FliJ is a small helical protein of the bacterial flagellar export machinery. The site in question runs along two of its helices, where a strip of aromatic side chains is bordered by charged residues and glutamines. An 89-residue minibinder lays two helices of its own against this strip.

Target sequence: MSTTQSLQVLLDRETDERDGLLAALQQAQMRAQAARAQTEQLIAYRDDYHRRWSGQFRTQATMDILRCYQDFSQRLEEAIAQQTRVATHAETQVQRAREALTAQEIRVASVRKLIERRIAEQQRAAERRDQKQTDEAAQRAAWRPTPA

Starting binder: DNEDKVFALTTKIIKAMRKLLPQLFDLMGKYIEAKKNGDDEDEIDEIKEKIKKVWRKQEKLTFLYEAVVNGDDGIDADEVREFLKEFEN

Structure prediction before any mutation:
């Protein structure tokens, strides 16, 4: 197997790995988008809950009703805090997947450049051999009389 | 595909939670009006118990939301879907 053939096999492997990392990035992006949307839905629900309370009941509730309102408000804040951590984690995973993909894309580009240089070297060597053969033929022709 | 199922289920849970808000605050309005009018204490207590029942449903829905988001293996998705049928209309 030639060095150029070995580099081509490596390029194929590195490209396959890049494609897998691209799929992983896309999956991470979907998860982050979903987590963000879920966080926004919970916050909108909490805001609606508090808005309804403030507009109608803040000054008129009994202690029992106020306690139930406050207890669920606390539960809801805990759920939002947890969802926020889920969303932050999902965004971190997007960044990690992007960094991995970028590093792999650099590796693919590097292998491609090596193949280009190897092909150029082979072409230059072939051109040197052809020029040498042409020069040797011209030297042989100079020692032989040409027909008129 | 598992992510699509989680989104569908959490979206249904939040929709159910939002449907309970008008019920809760309607009951709270009736409670305040009944107290203002000096209605029978047994009727006022009955309204208060209905209010607490709605809050317990809210708490259960919030618990199920977190369990589904976290992938809790102890949560049976079919049982969650059956509970959510109460809120489809």
């Amino acid at each position: 197997m030639s060095t150029t053939q070995s580099l081509q096999v490596l390029l194929d492997r590195e490209t396959d790995e890049r494609d897998g990392l691209l799929a992983a990035l896309q999956q991470a992006q979907m998860r982050a988008q979903a987590a963000r949307a879920q966080t926004e839905q919970l916050i909108a629900y909490r805001d609606d809950y508090h808005r309804r309370w403030s507009g109608q009941f803040r000054t008129q509730a009994t202690m029992d009703i106020l306690r139930c309102y406050q207890d669920f408000s606390q539960r809801l804040e805990e759920a939002i805090a947890q969802q926020t951590r889920v969303a932050t984690h999902a965004e971190t995973q997007v960044q990690r997947a992007r960094e991995a993909l970028t590093a792999q894309e650099i590796r693919v580009a590097s292998v491609r450049k090596l193949i280009e240089r190897r092909i150029a070297e082979q072409q230059r060597a072939a051109e040197r051999r052809d020029q040498k053969q042409t020069d040797e033929a011209a030297q042989r022709a100079a020692w032989r009389p040409t027909p008129a | 595909d598992n992510e699509d199922k989680v989104f569908a289920l959490t979206t249904k849970i939040i929709k159910a939670m939002r449907k309970l808000l008008p019920q809760l605050f309607d009951l709270m309005g009736k409670y305040i009006e009944a107290k203002k009018n000096g209605d029978d204490e047994d009727e006022i207590d009955e309204i208060k118990e209905k209010i607490k029942k709605v809050w317990r449903k809210q708490e259960k829905l919030t618990f199920l939301y977190e369990a589904v988001v976290n992938g809790d293996d102890g949560i049976d998705a079919d049982e969650v879907r059956e509970f959510l049928k109460e809120f489809e209309n």

Every structure and binding outcome here is a prediction from a model, with nothing measured. Each round makes an edit to the working design, which is the best binder so far.

## Round 1: Tyr65Thr

Tyr65, on the binder's second helix, rests against the target's Leu42 and hydrogen bonds to its Gln83. Following Tyr65Thr, how does binding compare with the starting design?

Result: Predicted binding is comparable, and the edit is set aside. Threonine loses both contacts and only grazes target Ala79. Binder Met17 now reaches Leu42, which may offset the loss.

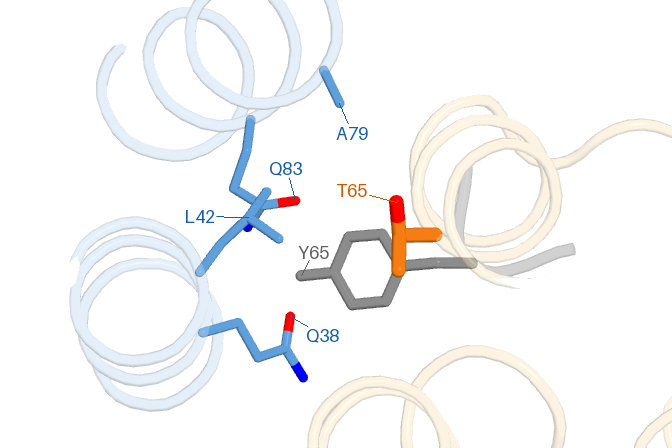
Tyr65Thr, with the old side chain in gray, the new one in orange, and target Gln38, Leu42, Ala79 and Gln83 in blue. Dashes in these pictures mark polar contacts in a single prediction; the discussion ignores those that don't recur across predictions.

## Round 2: Glu3Lys

Glu3, at the start of the binder's first helix, lies against target Arg31 and forms a salt bridge with it. What's the verdict on Glu3Lys?

Result: Neutral. Modelled binding is essentially unchanged, so Glu3 stays. Lysine still touches Arg31, now bringing like charges together, which suggests that this peripheral salt bridge contributes little.

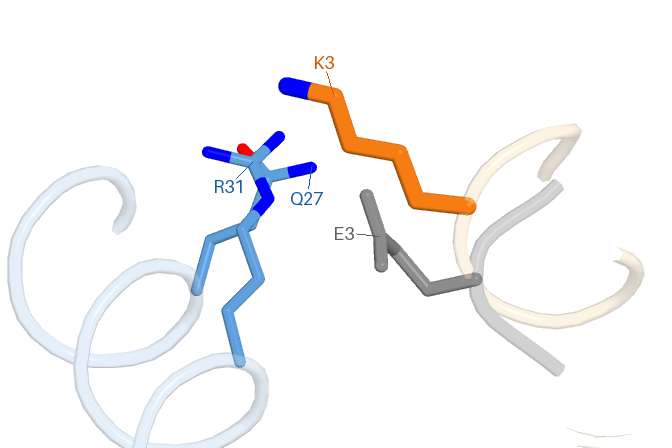
Glu3Lys beside target Gln27 and Arg31.

## Round 3: Leu21Val

Midway along the first helix, binder Leu21 sits among the target's Tyr45, Asp48, Tyr49 and Arg52. Does Leu21Val sacrifice binding strength?

Result: Yes, predicted strength falls, and the edit is dropped. Of those partners, valine keeps only Tyr45. It is also hydrophobic, but probably too short to span this patch.

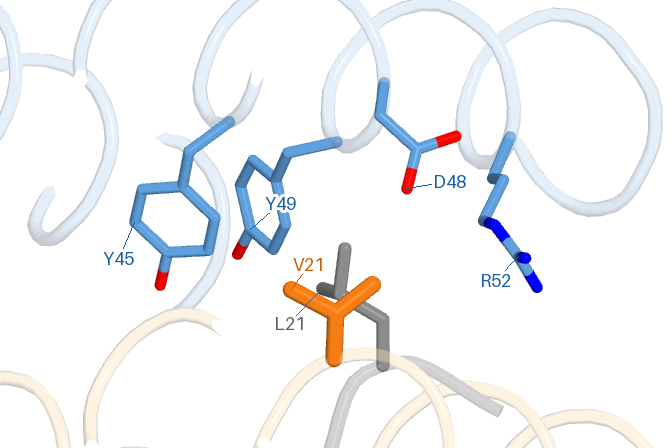
Leu21Val with target Tyr45, Asp48, Tyr49 and Arg52.

## Round 4: Leu21Lys

Binder Leu21 touches the target's Tyr45, Tyr49 and Arg52, along with its acidic Asp48. Following Leu21Lys, how does the binder compare with the working design?

Result: It is predicted to bind better and becomes the working design. Lysine keeps contact with Tyr45, Asp48 and Tyr49 and adds a salt bridge to Asp48. Its carbon chain likely stands in for leucine against the rings while its charged tip pairs with the acid.

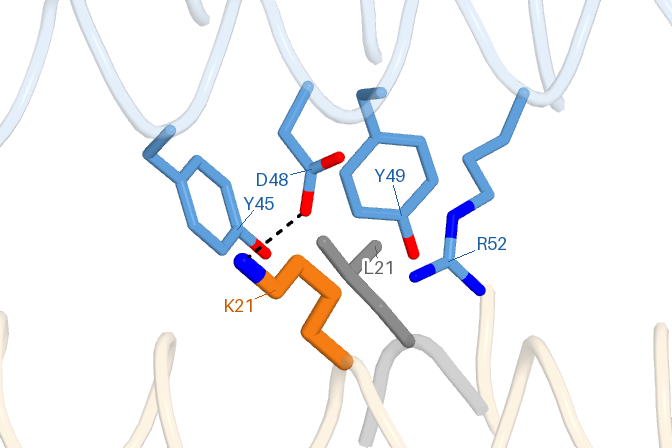
Leu21Lys with target Tyr45, Asp48, Tyr49 and Arg52.

## Round 5: Lys52His

On the second helix, binder Lys52 lies against target Cys68 and Asp64, forming a salt bridge with the latter. What's the verdict on Lys52His?

Result: Neutral, with computed binding about the same, so Lys52 remains. Histidine loses the salt bridge and only brushes both residues. New packing elsewhere, including binder Met28 against target Trp53, may compensate.

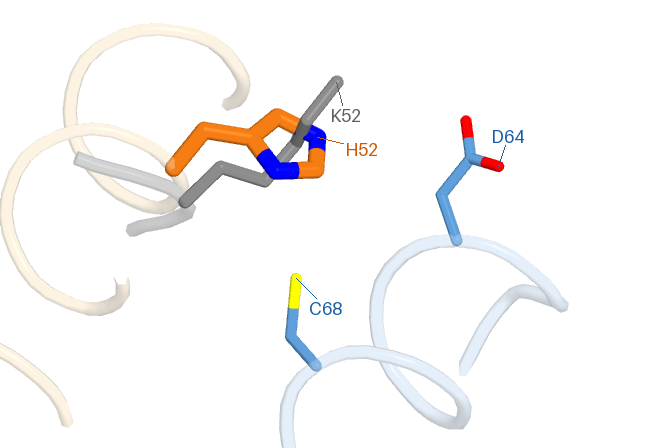
Lys52His opposite target Asp64 and Cys68.

## Round 6: Phe25Tyr

Binder Phe25, a turn beyond Lys21, nestles against the target's Tyr49, Arg52 and Phe57. Does Phe25Tyr sacrifice binding strength?

Result: No, predicted strength is preserved, though without a gain the edit is not kept. Tyrosine holds on to Tyr49 and Arg52 and gives up Phe57, while hydrogen bonding to the side chain and backbone of target Asp48. The trade appears roughly even.

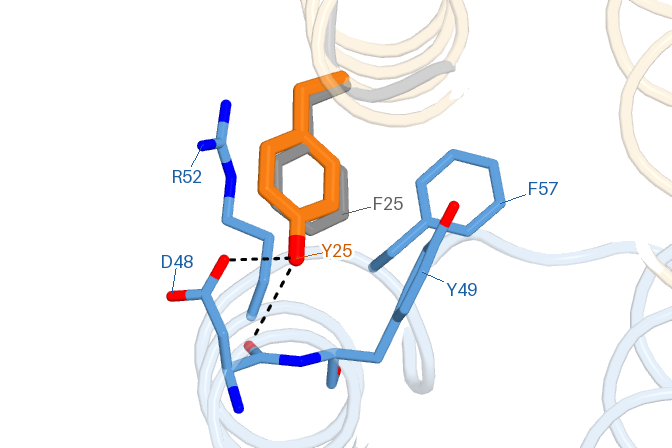
Phe25Tyr among target Asp48, Tyr49, Arg52 and Phe57.

## Round 7: Lys52Asn

Binder Lys52 still pairs with the target's Asp64 and touches its Cys68. How does the binder compare after Lys52Asn?

Result: It is expected to bind worse, so lysine stays. Asparagine loses Asp64 altogether and scarcely reaches Cys68. Histidine also gave up the salt bridge, with similar new packing elsewhere, so the difference may lie in how little surface the smaller asparagine covers.

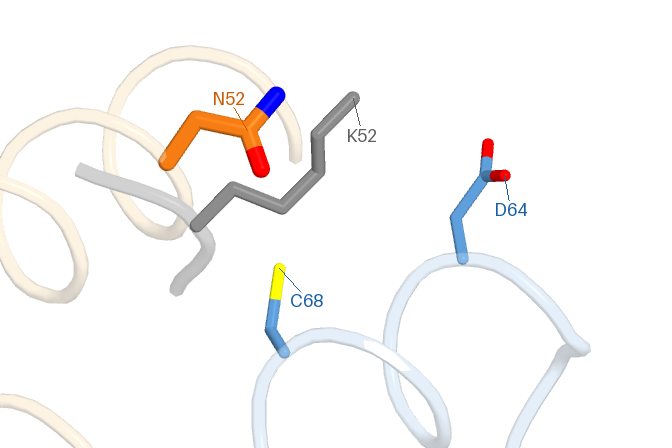
Lys52Asn opposite target Asp64 and Cys68.

## Round 8: Phe25Gln

The ring of binder Phe25 meets target Tyr49, Arg52 and Phe57. What's the verdict on Phe25Gln?

Result: Unfavorable, with weaker predicted binding, and the edit is discarded. Glutamine retains Arg52 but loses both aromatic partners. Since tyrosine was tolerated, this position seems to need a ring that can lean on Tyr49.

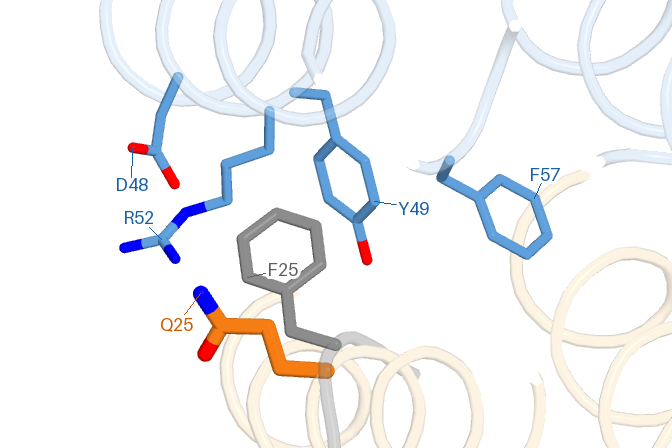
Phe25Gln among target Asp48, Tyr49, Arg52 and Phe57.

## Round 9: Ile32Gln

Late in the first helix, binder Ile32 contacts the target's Gln56, Phe57 and Gln60. Does Ile32Gln cost binding strength?

Result: No, modelled strength holds level, and Ile32 stays. Glutamine keeps these neighbors and hydrogen bonds to Gln56 and Gln60. Such bonds may do little more than replace bonds to water, and a salt bridge from binder Glu59 to target Arg75 is also lost.

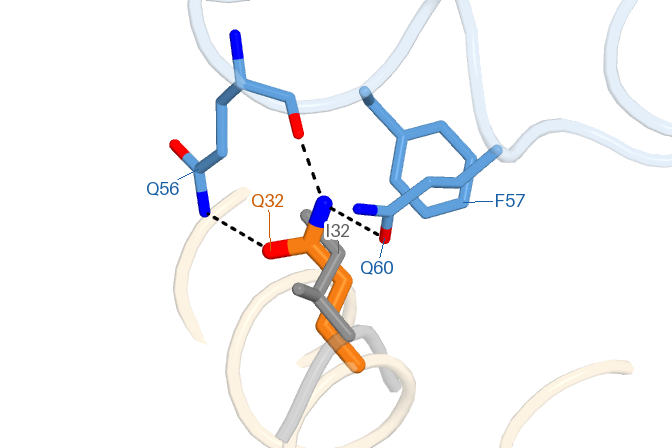
Ile32Gln near target Gln56, Phe57 and Gln60.

## Round 10: Trp55Phe

Binder Trp55 projects from the second helix into a cluster of target residues: Tyr49, Trp53, Cys68, Tyr69 and Phe72. Following Trp55Phe, how does binding compare?

Result: It is predicted to be better, and Phe55 joins Lys21 in the working design. Phenylalanine keeps all those partners except Tyr49. Elsewhere, binder Met28 regains target Trp53 and binder Met17 reaches target Leu42, although hydrogen bonds to target Tyr45 are lost. The smaller ring may let the helices settle together more comfortably.

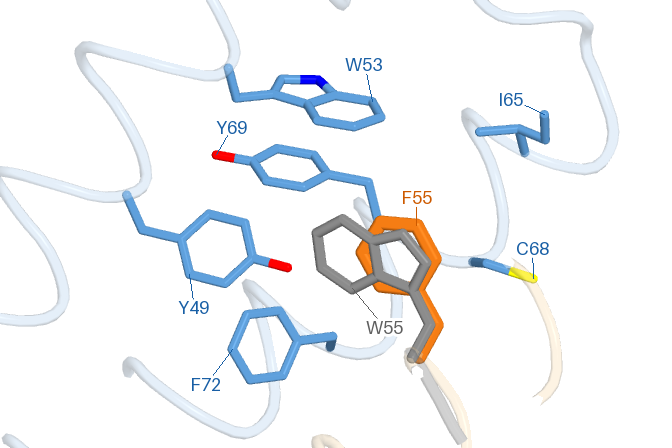
Trp55Phe with target Tyr49, Trp53, Cys68, Tyr69 and Phe72.

## Round 11: Arg18Glu

In the updated working design, Arg18 on the binder's first helix rests on target Gln41. What's the verdict on Arg18Glu?

Result: Neutral. Predicted binding hardly moves, and Arg18 remains. Glutamate lies against target Tyr45 instead. Neither side chain forms a salt bridge to the target here, which may be why reversing the charge matters so little.

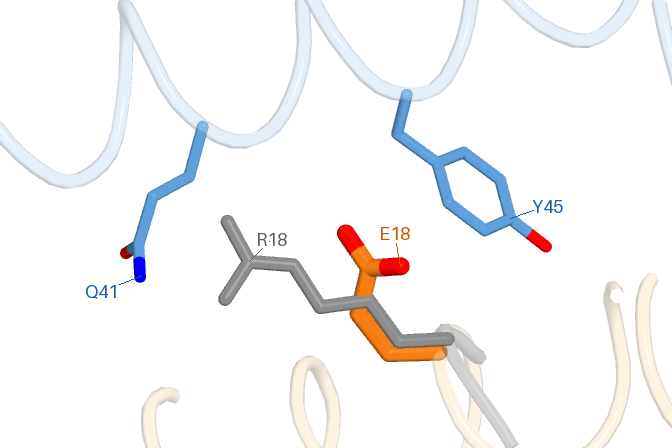
Arg18Glu beside target Gln41 and Tyr45.

## Round 12: Thr62Leu

Thr62, on the binder's second helix, touches target Phe72, Arg75 and Leu76. Does Thr62Leu sacrifice binding strength?

Result: No, computed strength is about equal, and the working design stands. Leucine meets the same residues, so threonine probably already covers the useful surface.

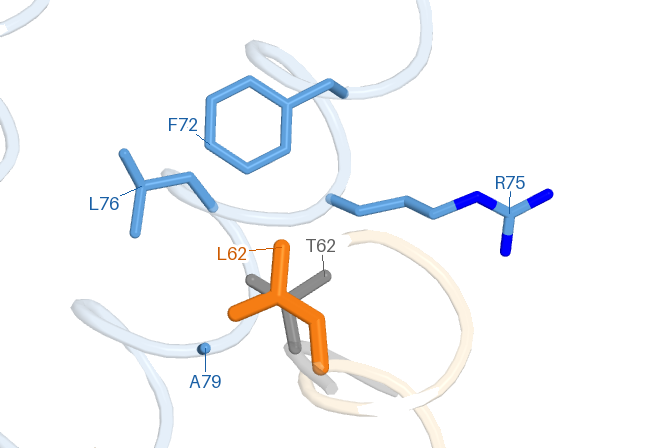
Thr62Leu against target Phe72, Arg75, Leu76 and Ala79.

## Round 13: Asn70Gln

At the end of the second helix, binder Asn70 touches target Gln82 and hydrogen bonds to it. After Asn70Gln, how does the binder compare?

Result: It is predicted to bind comparably, so Asn70 stays. The longer amide still contacts Gln82 but loses the hydrogen bond, suggesting that this bond at the rim is dispensable.

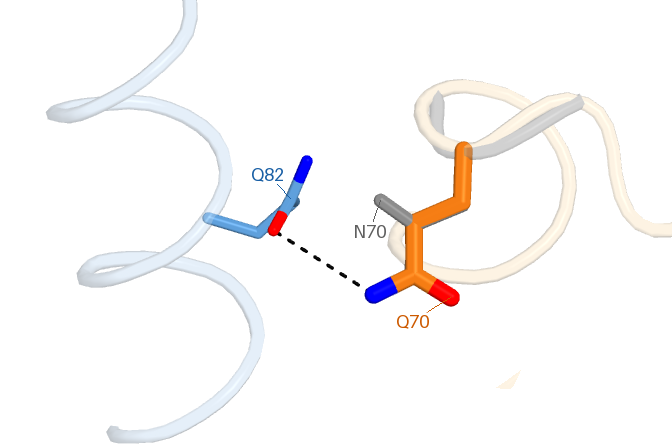
Asn70Gln next to target Gln82.

## Round 14: Gln58Ile

Binder Gln58, a turn from Phe55, sits against target Tyr49 and Phe72 and hydrogen bonds to the tyrosine. What's the verdict on Gln58Ile?

Result: Neutral, with similar modelled binding, and the edit is left out. Isoleucine keeps both rings and adds target Tyr45, but cannot make the hydrogen bond. Binder Phe25 also slips off target Phe57, so gains and losses plausibly cancel.

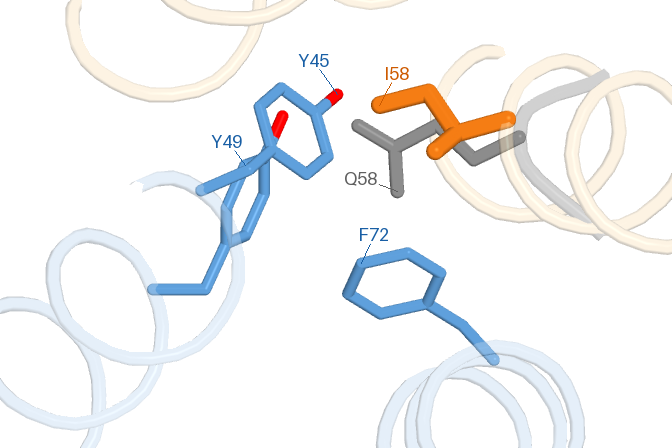
Gln58Ile among target Tyr45, Tyr49 and Phe72.

## Round 15: Val69Leu

Near the tip of the second helix, binder Val69 contacts target Gln82. Does Val69Leu give up binding strength?

Result: No, expected strength is maintained but not improved, and Val69 remains. Leucine touches target Gln83 and Val86 as well as Gln82. The contacts don't explain why the extra reach brings no benefit.

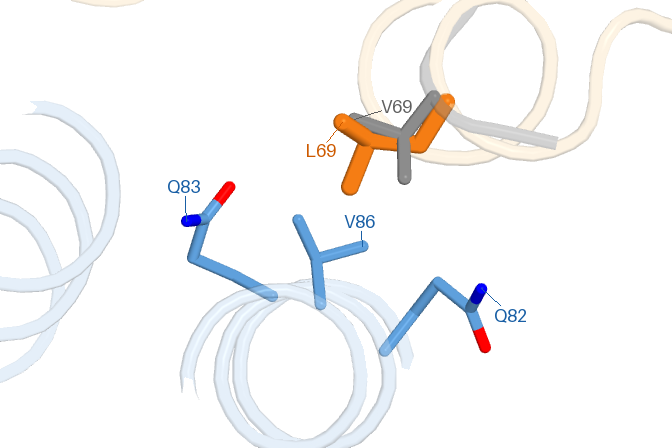
Val69Leu near target Gln82, Gln83 and Val86.

## Round 16: Lys21Tyr

Binder Lys21 runs along the target's Tyr45 and Tyr49 and forms a salt bridge with its Asp48. Following Lys21Tyr, how does the binder compare with the working design?

Result: It is predicted to bind far worse, and lysine stays. Tyrosine touches the same residues, with a hydrogen bond to Asp48 replacing the salt bridge, while binder Phe55 loses target Trp53. Lost charge may be only part of the cause, as the rigid, bulky ring could also disturb how the helices sit.

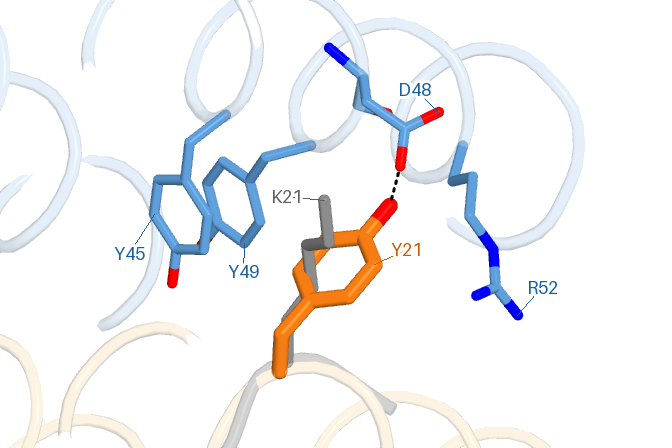
Lys21Tyr with target Tyr45, Asp48, Tyr49 and Arg52.

## The final design

The best design carries Leu21Lys + Trp55Phe. It is predicted to bind far better than the starting binder, and its interface is modelled with confidence.

Final binder: DNEDKVFALTTKIIKAMRKLKPQLFDLMGKYIEAKKNGDDEDEIDEIKEKIKKVFRKQEKLTFLYEAVVNGDDGIDADEVREFLKEFEN

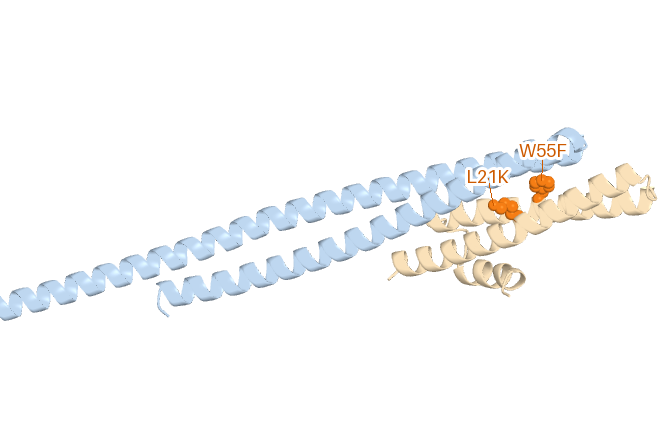
The final complex, with FliJ in pale blue, the binder in pale orange, and the side chains from Leu21Lys + Trp55Phe as orange spheres.

## What FliJ wants from a binder

The predictions favor a close fit along FliJ's aromatic strip, with binder positions 21, 25, 52 and 55 mattering most among those tested. At 21 they favor lysine, long enough to lie along target Tyr45 and Tyr49 and charged to pair with target Asp48. At 55, phenylalanine suits the target's Trp53, Cys68, Tyr69 and Phe72 better than the larger tryptophan. Position 25 calls for an aromatic ring, either phenylalanine or tyrosine, and position 52 does well with lysine facing target Asp64, with histidine tolerated.

Binder positions 3, 18, 32, 58, 62, 65, 69 and 70 look more forgiving, though each saw only one alternative. Extra hydrogen bonds or hydrophobic bulk, where tried among them, bring no clear predicted gain. The choices to avoid, according to the models, are a short valine or bulky tyrosine at 21, glutamine in place of the ring at 25, and a small asparagine at 52.